Researcher: An arginine on one of the target's strands marks this site, alongside a histidine, a second arginine and the end of a helix. The target is the sulfur carrier protein ThiS from Natronospirillum, and the binder is a nanobody, numbered sequentially rather than by an antibody scheme.

The target: MSTARQTHTEQDIIKVSVQGARHRLPAGQTLSDALTELGLIGTGSQSGGVALAVNQEVVPASEWPQRTLVDGDQIQLFQAIAGG

The starting binder: DVQLVESGGGLVQPGGSLRLSCAASGRPVSTLVNGWFRQAPGKAREFVVAINRRGDTADAVSLEGRFTISRDNAKNTVYLQINSLRPEDTAVYYCASSPSGLISTVIDAGYVDYWGQGTLVTVSS

Here is the predicted structure of the unmutated complex.
């Protein structure tokens, strides 16, 4: 009911930053979907030990398919191995 | 294969605006992801803006939204609109493209497939 009225505006677009690049994305995407679609990780399970933080909080890879992105989210990718 | 030719650079006043053009040949820009980078004297080439085939855009957060990319498929041309120019925007601006469908290939300079020769923008102090 309430979503029908708001879907007639540009409020369906969110702005999410990744490593200093601000992306204009459709609302409702998960971390996993967005990372794959933007080409920031491979299409399979993560490889090379990539870790991720959203708004300075580490988000484990098991949670990426469940973390819905919201406007203003700041995503950082980094090495996940010991020492990094 | 793909050739990119930038134009529109020059000397501008602080606070002004400028539009750069990137004429592409060899392939339709609609089949490419496109972007703009810049290189200031003594600095590394840095990402400015990008657009994928669907029209989704990305811009460098550090540039505070002053840079906008657009595309005219009929003219096979990509544009960079620069607003509120500052002396630190002085740089050579490069058009970039990739046949990939992934916008990341024109955000990281190391993955760019095609570069233009660059156009110099000088913002007076």
């Amino acid at each position: 009911m309430s979503t029908a009225r708001q879907t007639h505006t540009e409020q369906d677009i969110i702005k999410v930053s990744v490593q200093g690049a601000r992306h204009r994305l459709p609302a409702g995407q998960t971390l996993s979907d967005a990372l794959t679609e933007l080409g920031l990780i491979g299409t399979g399970s993560q490889s090379g030990g990539v870790a991720l933080a959203v708004n300075q909080e580490v988000v484990p890879a098991s949670e990426w398919p469940q973390r819905t992105l919201v406007d203003g989210d700041q995503i950082q990718l980094f090495q996940a191995i010991a020492g990094g | 294969d793909v050739q990119l030719v930038e134009s529109g650079g020059g000397l501008v006043q602080p606070g002004g605006s400028l539009r750069l053009s990137c004429a592409a040949s060899g392939r339709p820009v609609s089949t490419l992801v496109n972007g703009w980078f810049r290189q200031a004297p003594g600095k590394a080439r840095e990402f400015v803006v990008a657009i994928n085939r669907r029209g989704d855009t990305a811009d460098a957060v550090s540039l505070e939204g002053r840079f906008t990319i657009s595309r005219d498929n009929a003219k096979n041309t990509v544009y960079l609109q620069i607003n509120s120019l500052r002396p630190e925007d002085t740089a050579v601006y490069y058009c970039a493209s990739s046949p990939s469908g992934l916008i990341s290939t024109v955000i990281d300079a190391g993955y760019v497939d095609y570069w233009g020769q660059g156009t110099l923008v000088t913002v007076s102090s």

Modeller: Every structure and binding outcome here is computed, and none has been checked by experiment.

Researcher: The binder's Asp59, in CDR2, packs against the target's Arg22, shares a backbone hydrogen bond with it, and forms salt bridges to Arg22 and Arg24. Does Asp59 to Asn bind more tightly?

Modeller: No, predicted binding is far weaker, and no reliable pose emerges. Asparagine has nearly the same shape but no charge, which suggests that the attraction to the arginines matters.

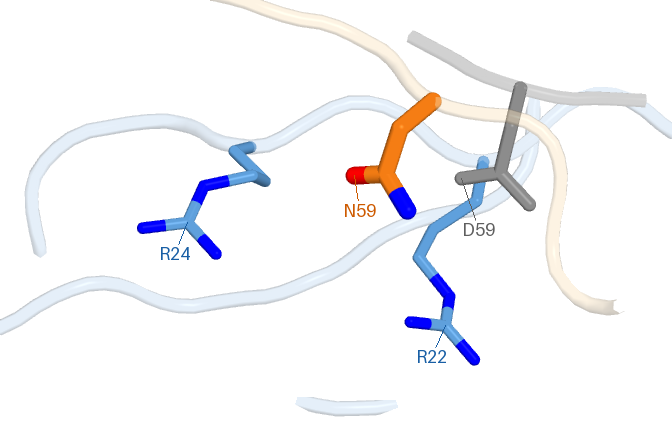
Asp59 to Asn beside Arg22 and Arg24, with the old side chain gray, the new one orange and target residues blue. Here and below, any dashes link polar atoms that lie close in one sampled model; the text follows the consensus of the predictions, so the two can differ.

Researcher: Ile107, in the binder's CDR3, rests on the target's Ala21. Is Ile107 to Val expected to enhance or reduce affinity?

Modeller: It is expected to reduce it. The binder's placement becomes uncertain. Valine is one carbon shorter and may not reach the small alanine as well.

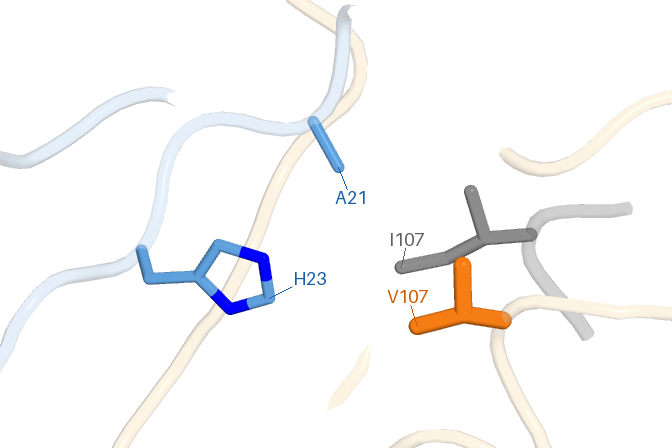
Ile107 to Val near the target's Ala21 and His23.

Researcher: At that same Ala21 contact, is Ile107 to Phe tolerated?

Modeller: No, predicted affinity drops, again without a dependable pose. With both a smaller and a larger hydrophobic residue faring worse, this spot probably suits isoleucine's particular shape.

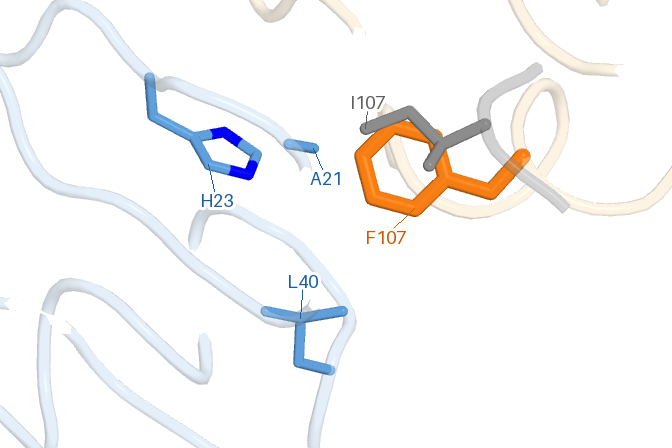
Ile107 to Phe near the target's Ala21, His23 and Leu40.

Researcher: Back to Asp59 and its two arginine partners. Does Asp59 to Trp hold on as well?

Modeller: No, it is predicted to hold on far less well, and the complex cannot be placed with confidence. Tryptophan can stack against arginine, but that apparently cannot substitute for a negative charge.

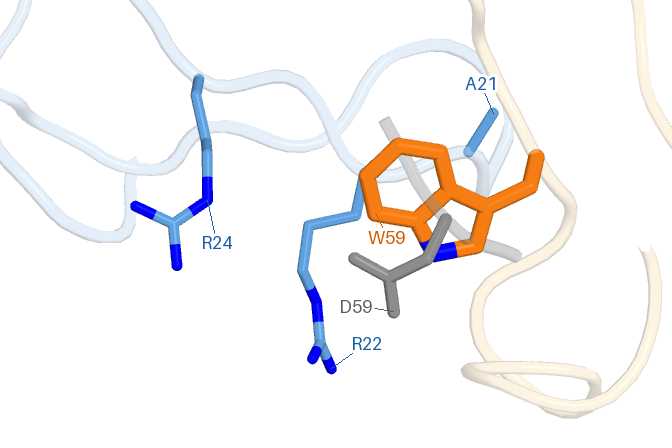
Asp59 to Trp with the target's Ala21, Arg22 and Arg24.

Researcher: The binder's Leu102, in CDR3, lies against the target's Gly39, just past the helix. Which way does binding move with Leu102 to Phe?

Modeller: Upward, in the prediction, so this becomes the working design. Phe102 covers the target's Leu38 as well as Gly39. Glycine leaves its backbone exposed, and a flat ring probably lies well on that surface.

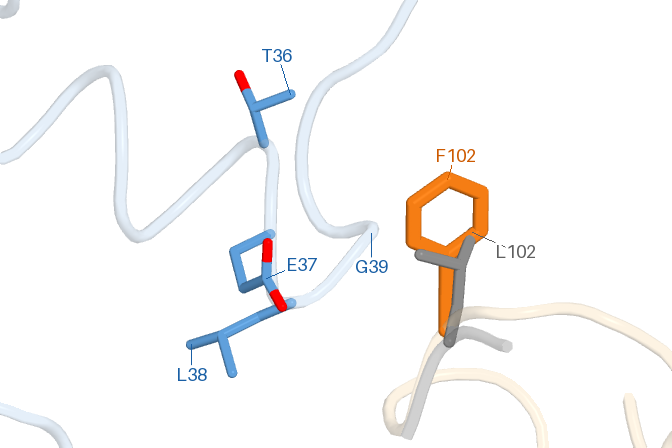
Leu102 to Phe beside target residues Thr36 through Gly39.

Researcher: From that ring on Leu38 and Gly39, tighter or looser after Phe102 to Asn?

Modeller: Looser, as modelled. Asparagine touches the same two residues, so the difference likely lies in its offering a small polar surface in place of a broad nonpolar one.

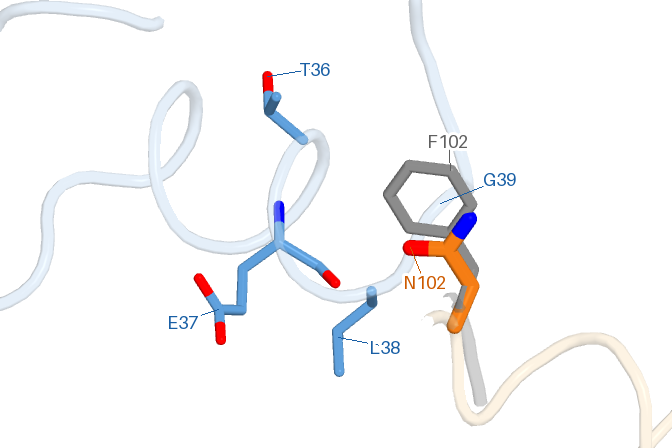
Phe102 to Asn beside target residues Thr36 through Gly39.

Researcher: Next door, the binder's Ile103 packs against the target's Leu38. Does Ile103 to Asn bind more tightly than the working design?

Modeller: No, computed binding is much weaker, with no trustworthy pose. An amide is costly to bury against leucine, so this position probably needs hydrophobic packing.

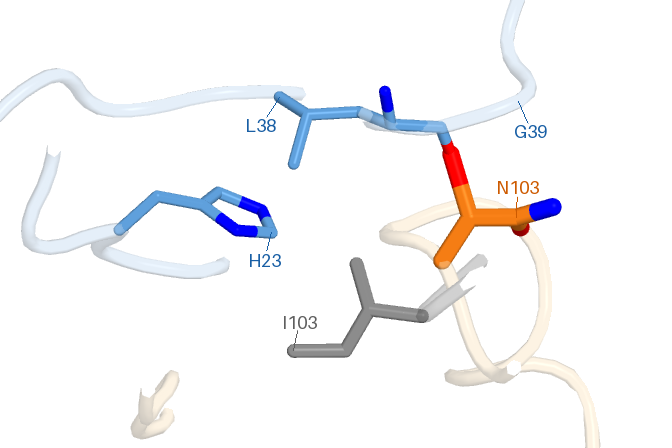
Ile103 to Asn near the target's His23, Leu38 and Gly39.

Researcher: The binder's Ser104 has a backbone hydrogen bond with the target's Leu38, plus further hydrogen bonds to the backbone of Leu38 and Gly39. Is Ser104 to Thr enhancing or reducing?

Modeller: It is expected to be neither, and serine stays. Threonine keeps just a hydrogen bond to the Leu38 backbone and packs against Leu38 and Leu40. That packing may offset the lost bonds.

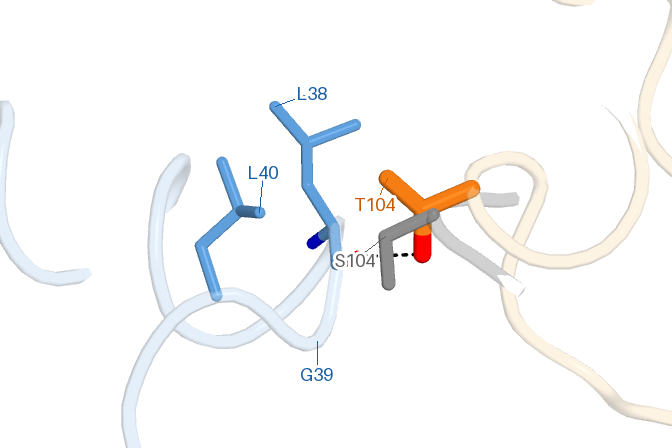
Ser104 to Thr with the target's Leu38, Gly39 and Leu40.

Researcher: In CDR2, the binder's Thr57 pairs its backbone with that of the target's Arg24. Is Thr57 to Val tolerated without loss of affinity?

Modeller: No, the predicted loss is large, and the pose is left unresolved. Valine nearly matches threonine's shape, which points to the missing hydroxyl, although a backbone contact alone doesn't explain its importance.

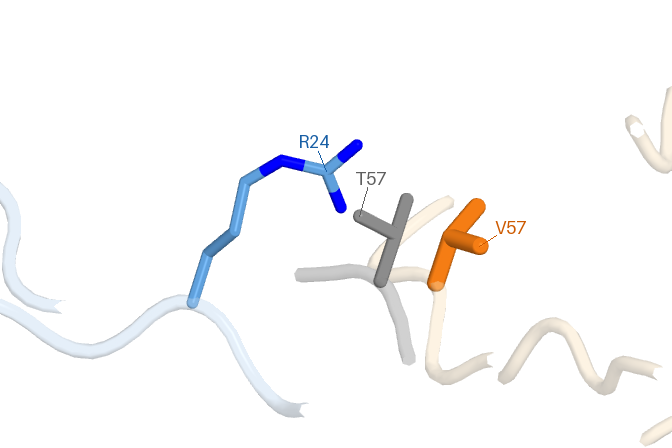
Thr57 to Val beside the target's Arg24.

Researcher: At the same backbone pairing with Arg24, does Thr57 to Ile keep its hold?

Modeller: No, its predicted hold is far poorer, also with no convincing pose. Both replacements keep threonine's branching and remove its hydroxyl, which perhaps helps shape CDR2 for pairing with the strand.

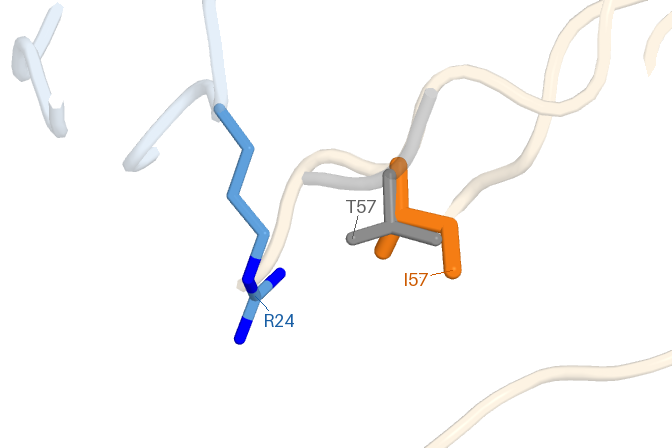
Thr57 to Ile beside the target's Arg24.

Researcher: The binder's Asp56, also in CDR2, sits near the target's Glu37, another negative charge. What direction does binding take with Asp56 to Leu?

Modeller: Predicted binding improves, and Leu56 joins Phe102 in the working design. Leucine packs against the target's Pro26. It plausibly both removes a repulsion and adds a nonpolar contact.

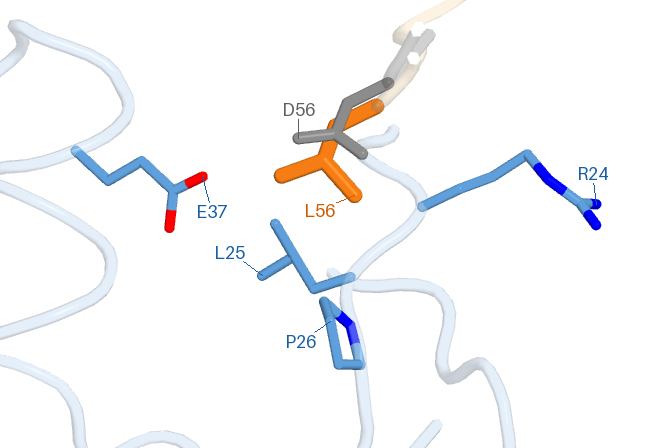
Asp56 to Leu with the target's Arg24, Leu25, Pro26 and Glu37.

Researcher: With Leu56 now resting on Pro26, tighter or looser after Leu56 to Asn?

Modeller: Looser, by prediction. Asparagine only grazes the target's Arg24 and Pro26. It is uncharged too, so avoiding the repulsion seems not to be leucine's whole advantage.

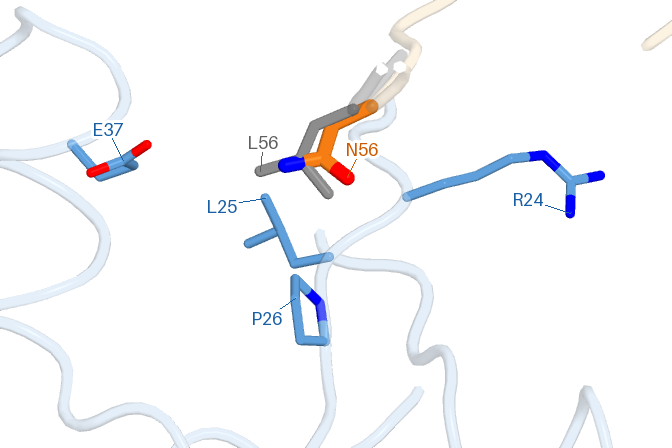
Leu56 to Asn with the target's Arg24, Leu25, Pro26 and Glu37.

Researcher: From the same Pro26 contact, does Leu56 to Ser bind more tightly?

Modeller: No, modelled binding is weaker. Serine brushes Arg24 and misses Pro26. Both polar replacements suggest that covering the proline ring is worthwhile, and leucine remains.

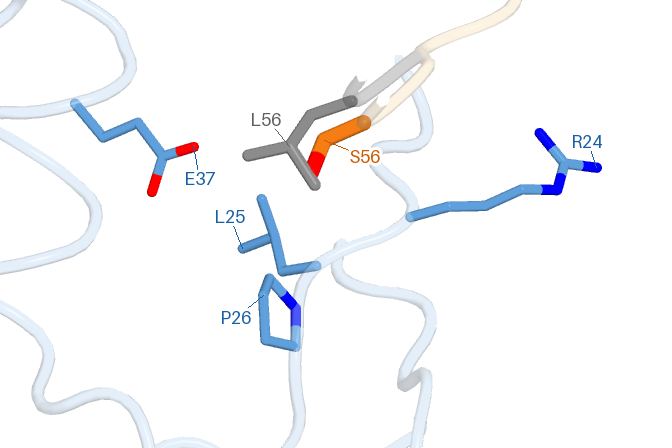
Leu56 to Ser with the target's Arg24, Leu25, Pro26 and Glu37.

Researcher: The binder's Asn52, in CDR2, makes only glancing contact with the target's Glu37. Should Asn52 to Asp enhance or reduce affinity?

Modeller: It is expected to enhance it, and Asp52 is carried forward with Leu56 and Phe102. The aspartate has no lasting contact with the target, so the contacts don't explain the gain. An effect on the loop's own shape is possible.

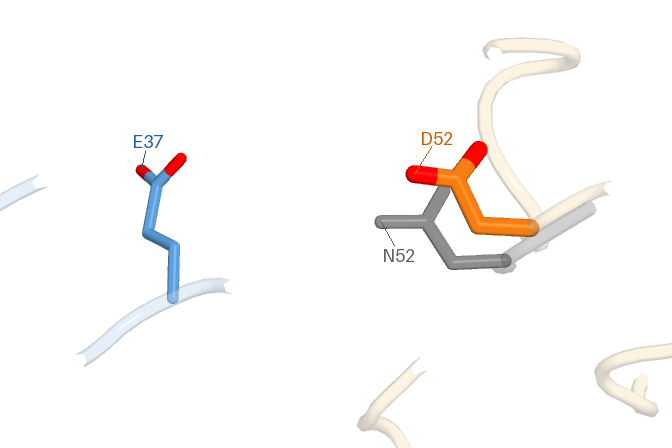
Asn52 to Asp near the target's Glu37.

Researcher: In this working design, Asp59 keeps its backbone bond, packing and salt bridge with Arg22, though not the bridge to Arg24. Is Asp59 to Ser tolerated?

Modeller: No, predicted affinity falls sharply, and no clear pose remains. Asparagine, tryptophan and serine differ widely in size but are all neutral, so the lost charge is the likeliest cause.

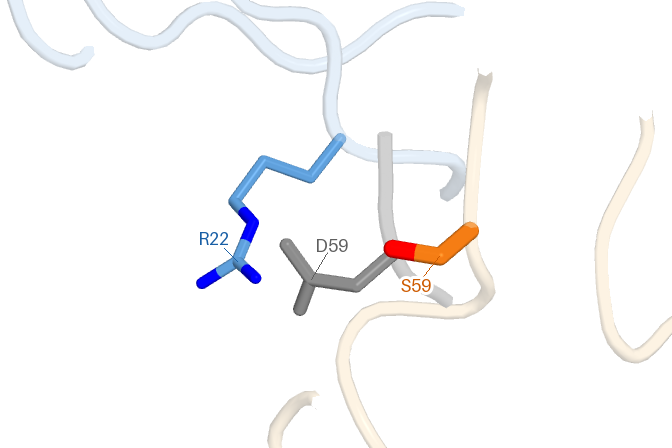
Asp59 to Ser beside the target's Arg22.

Researcher: The binder's Gly110, in CDR3, has no consistent contact with the target. Does Gly110 to Ser hold on as well as before?

Modeller: Yes, about as well in the prediction, and glycine is kept. Serine doesn't engage the target either, and the loop seems to have room for it.

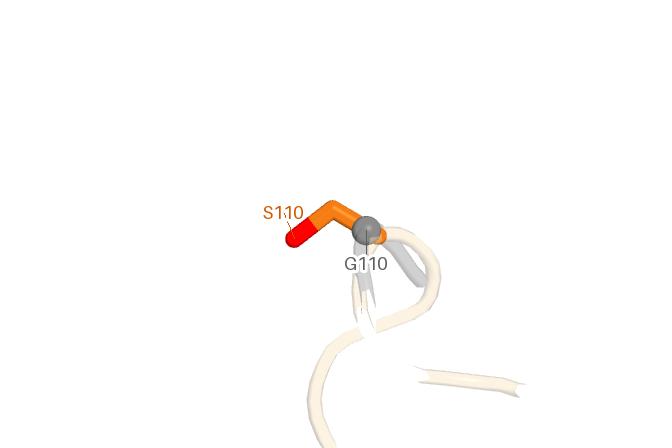
Gly110 to Ser, with no target residue close enough to draw.

Researcher: Ser104 still has its hydrogen bonds to Leu38 and Gly39, and now packs against the target's Leu40. Does Ser104 to Asn shift binding either way?

Modeller: No real shift is predicted, so the working design stands. Asparagine keeps the backbone pairing with Leu38 and the Leu40 packing but loses the other hydrogen bonds, which suggests those are dispensable.

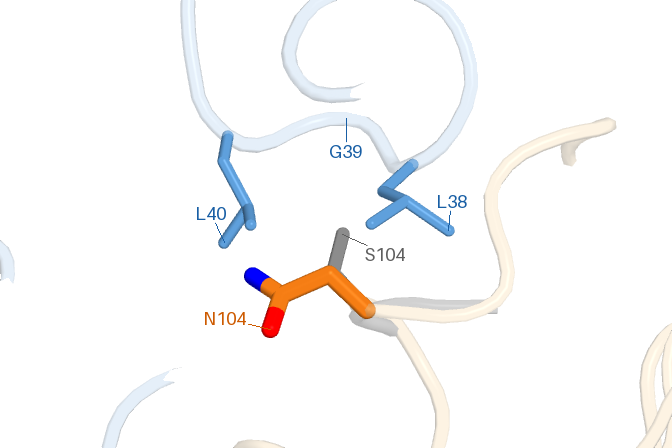
Ser104 to Asn with the target's Leu38, Gly39 and Leu40.

Researcher: The binder's Ala58, in CDR2, packs against the target's His23. Tighter or looser after Ala58 to Tyr?

Modeller: Much looser, as computed, with no credible pose. Ala58 lies between two residues that pair with the target's backbone, and a bulky ring there probably forces the strands apart.

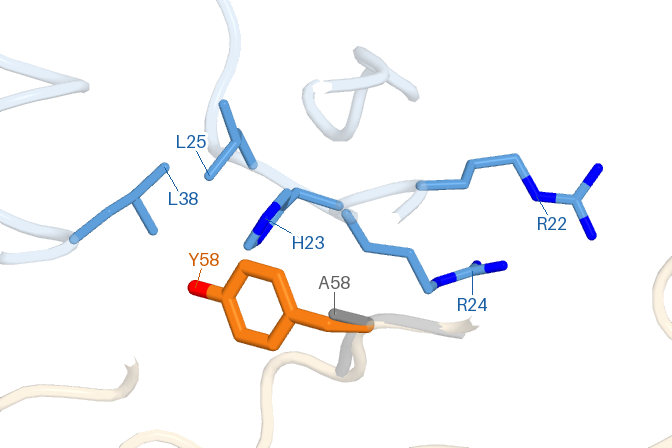
Ala58 to Tyr laid onto the earlier design's pose, with the target's Arg22 through Leu25 and Leu38.

Researcher: Returning to Ser104, bonded to Leu38 and Gly39 and touching Leu40, does Ser104 to Trp bind more tightly?

Modeller: No, predicted binding is essentially unchanged, and serine stays. Tryptophan keeps the backbone pairing with Leu38 and packs against the target's Val18, Gln19, His23 and Leu40. However, serine's other hydrogen bonds go, and the binder's Phe102 loses a contact it had with Glu37. The gains and losses may cancel.

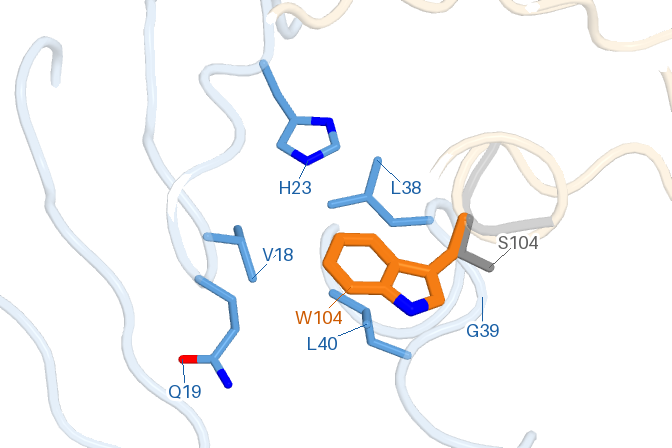
Ser104 to Trp among the target's Val18, Gln19, His23, Leu38, Gly39 and Leu40.

Researcher: Which design comes out best overall?

Modeller: The one combining Asn52 to Asp, Asp56 to Leu and Leu102 to Phe. It is predicted to bind far better than the start, though its modelled interface is only moderately certain.

Its sequence: DVQLVESGGGLVQPGGSLRLSCAASGRPVSTLVNGWFRQAPGKAREFVVAIDRRGLTADAVSLEGRFTISRDNAKNTVYLQINSLRPEDTAVYYCASSPSGFISTVIDAGYVDYWGQGTLVTVSS

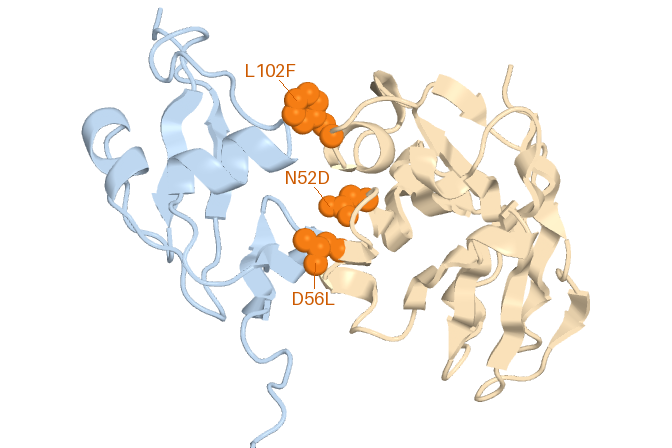
The final complex, with the target pale blue, the binder pale orange and the side chains that differ from the start as orange spheres.

Researcher: What does this target want from a binder?

Modeller: The predictions favor backbone pairing along the target's strand, with binder residues 57, 59 and 61 meeting Arg24, Arg22 and Gly20. Along that stretch they favor threonine at 57, a small side chain at 58 against His23, and negatively charged aspartate at 59 facing Arg22. The binder's Phe47 on Ala21 and its Arg54 salt bridge to Glu37 persist, but neither is probed by a replacement.

Around the strand they favor well-fitted nonpolar side chains: leucine at 56 on Pro26, an aromatic ring at 102 over the helix end, and isoleucines at 103 on Leu38 and 107 on Ala21. Aspartate at 52 is preferred for unclear reasons, while 104 accepts varied side chains and 110 accepts serine. The changes to avoid are neutralizing 59, enlarging 58 to a ring, removing the hydroxyl at 57, resizing 107, and placing polar residues at 56, 102 or 103.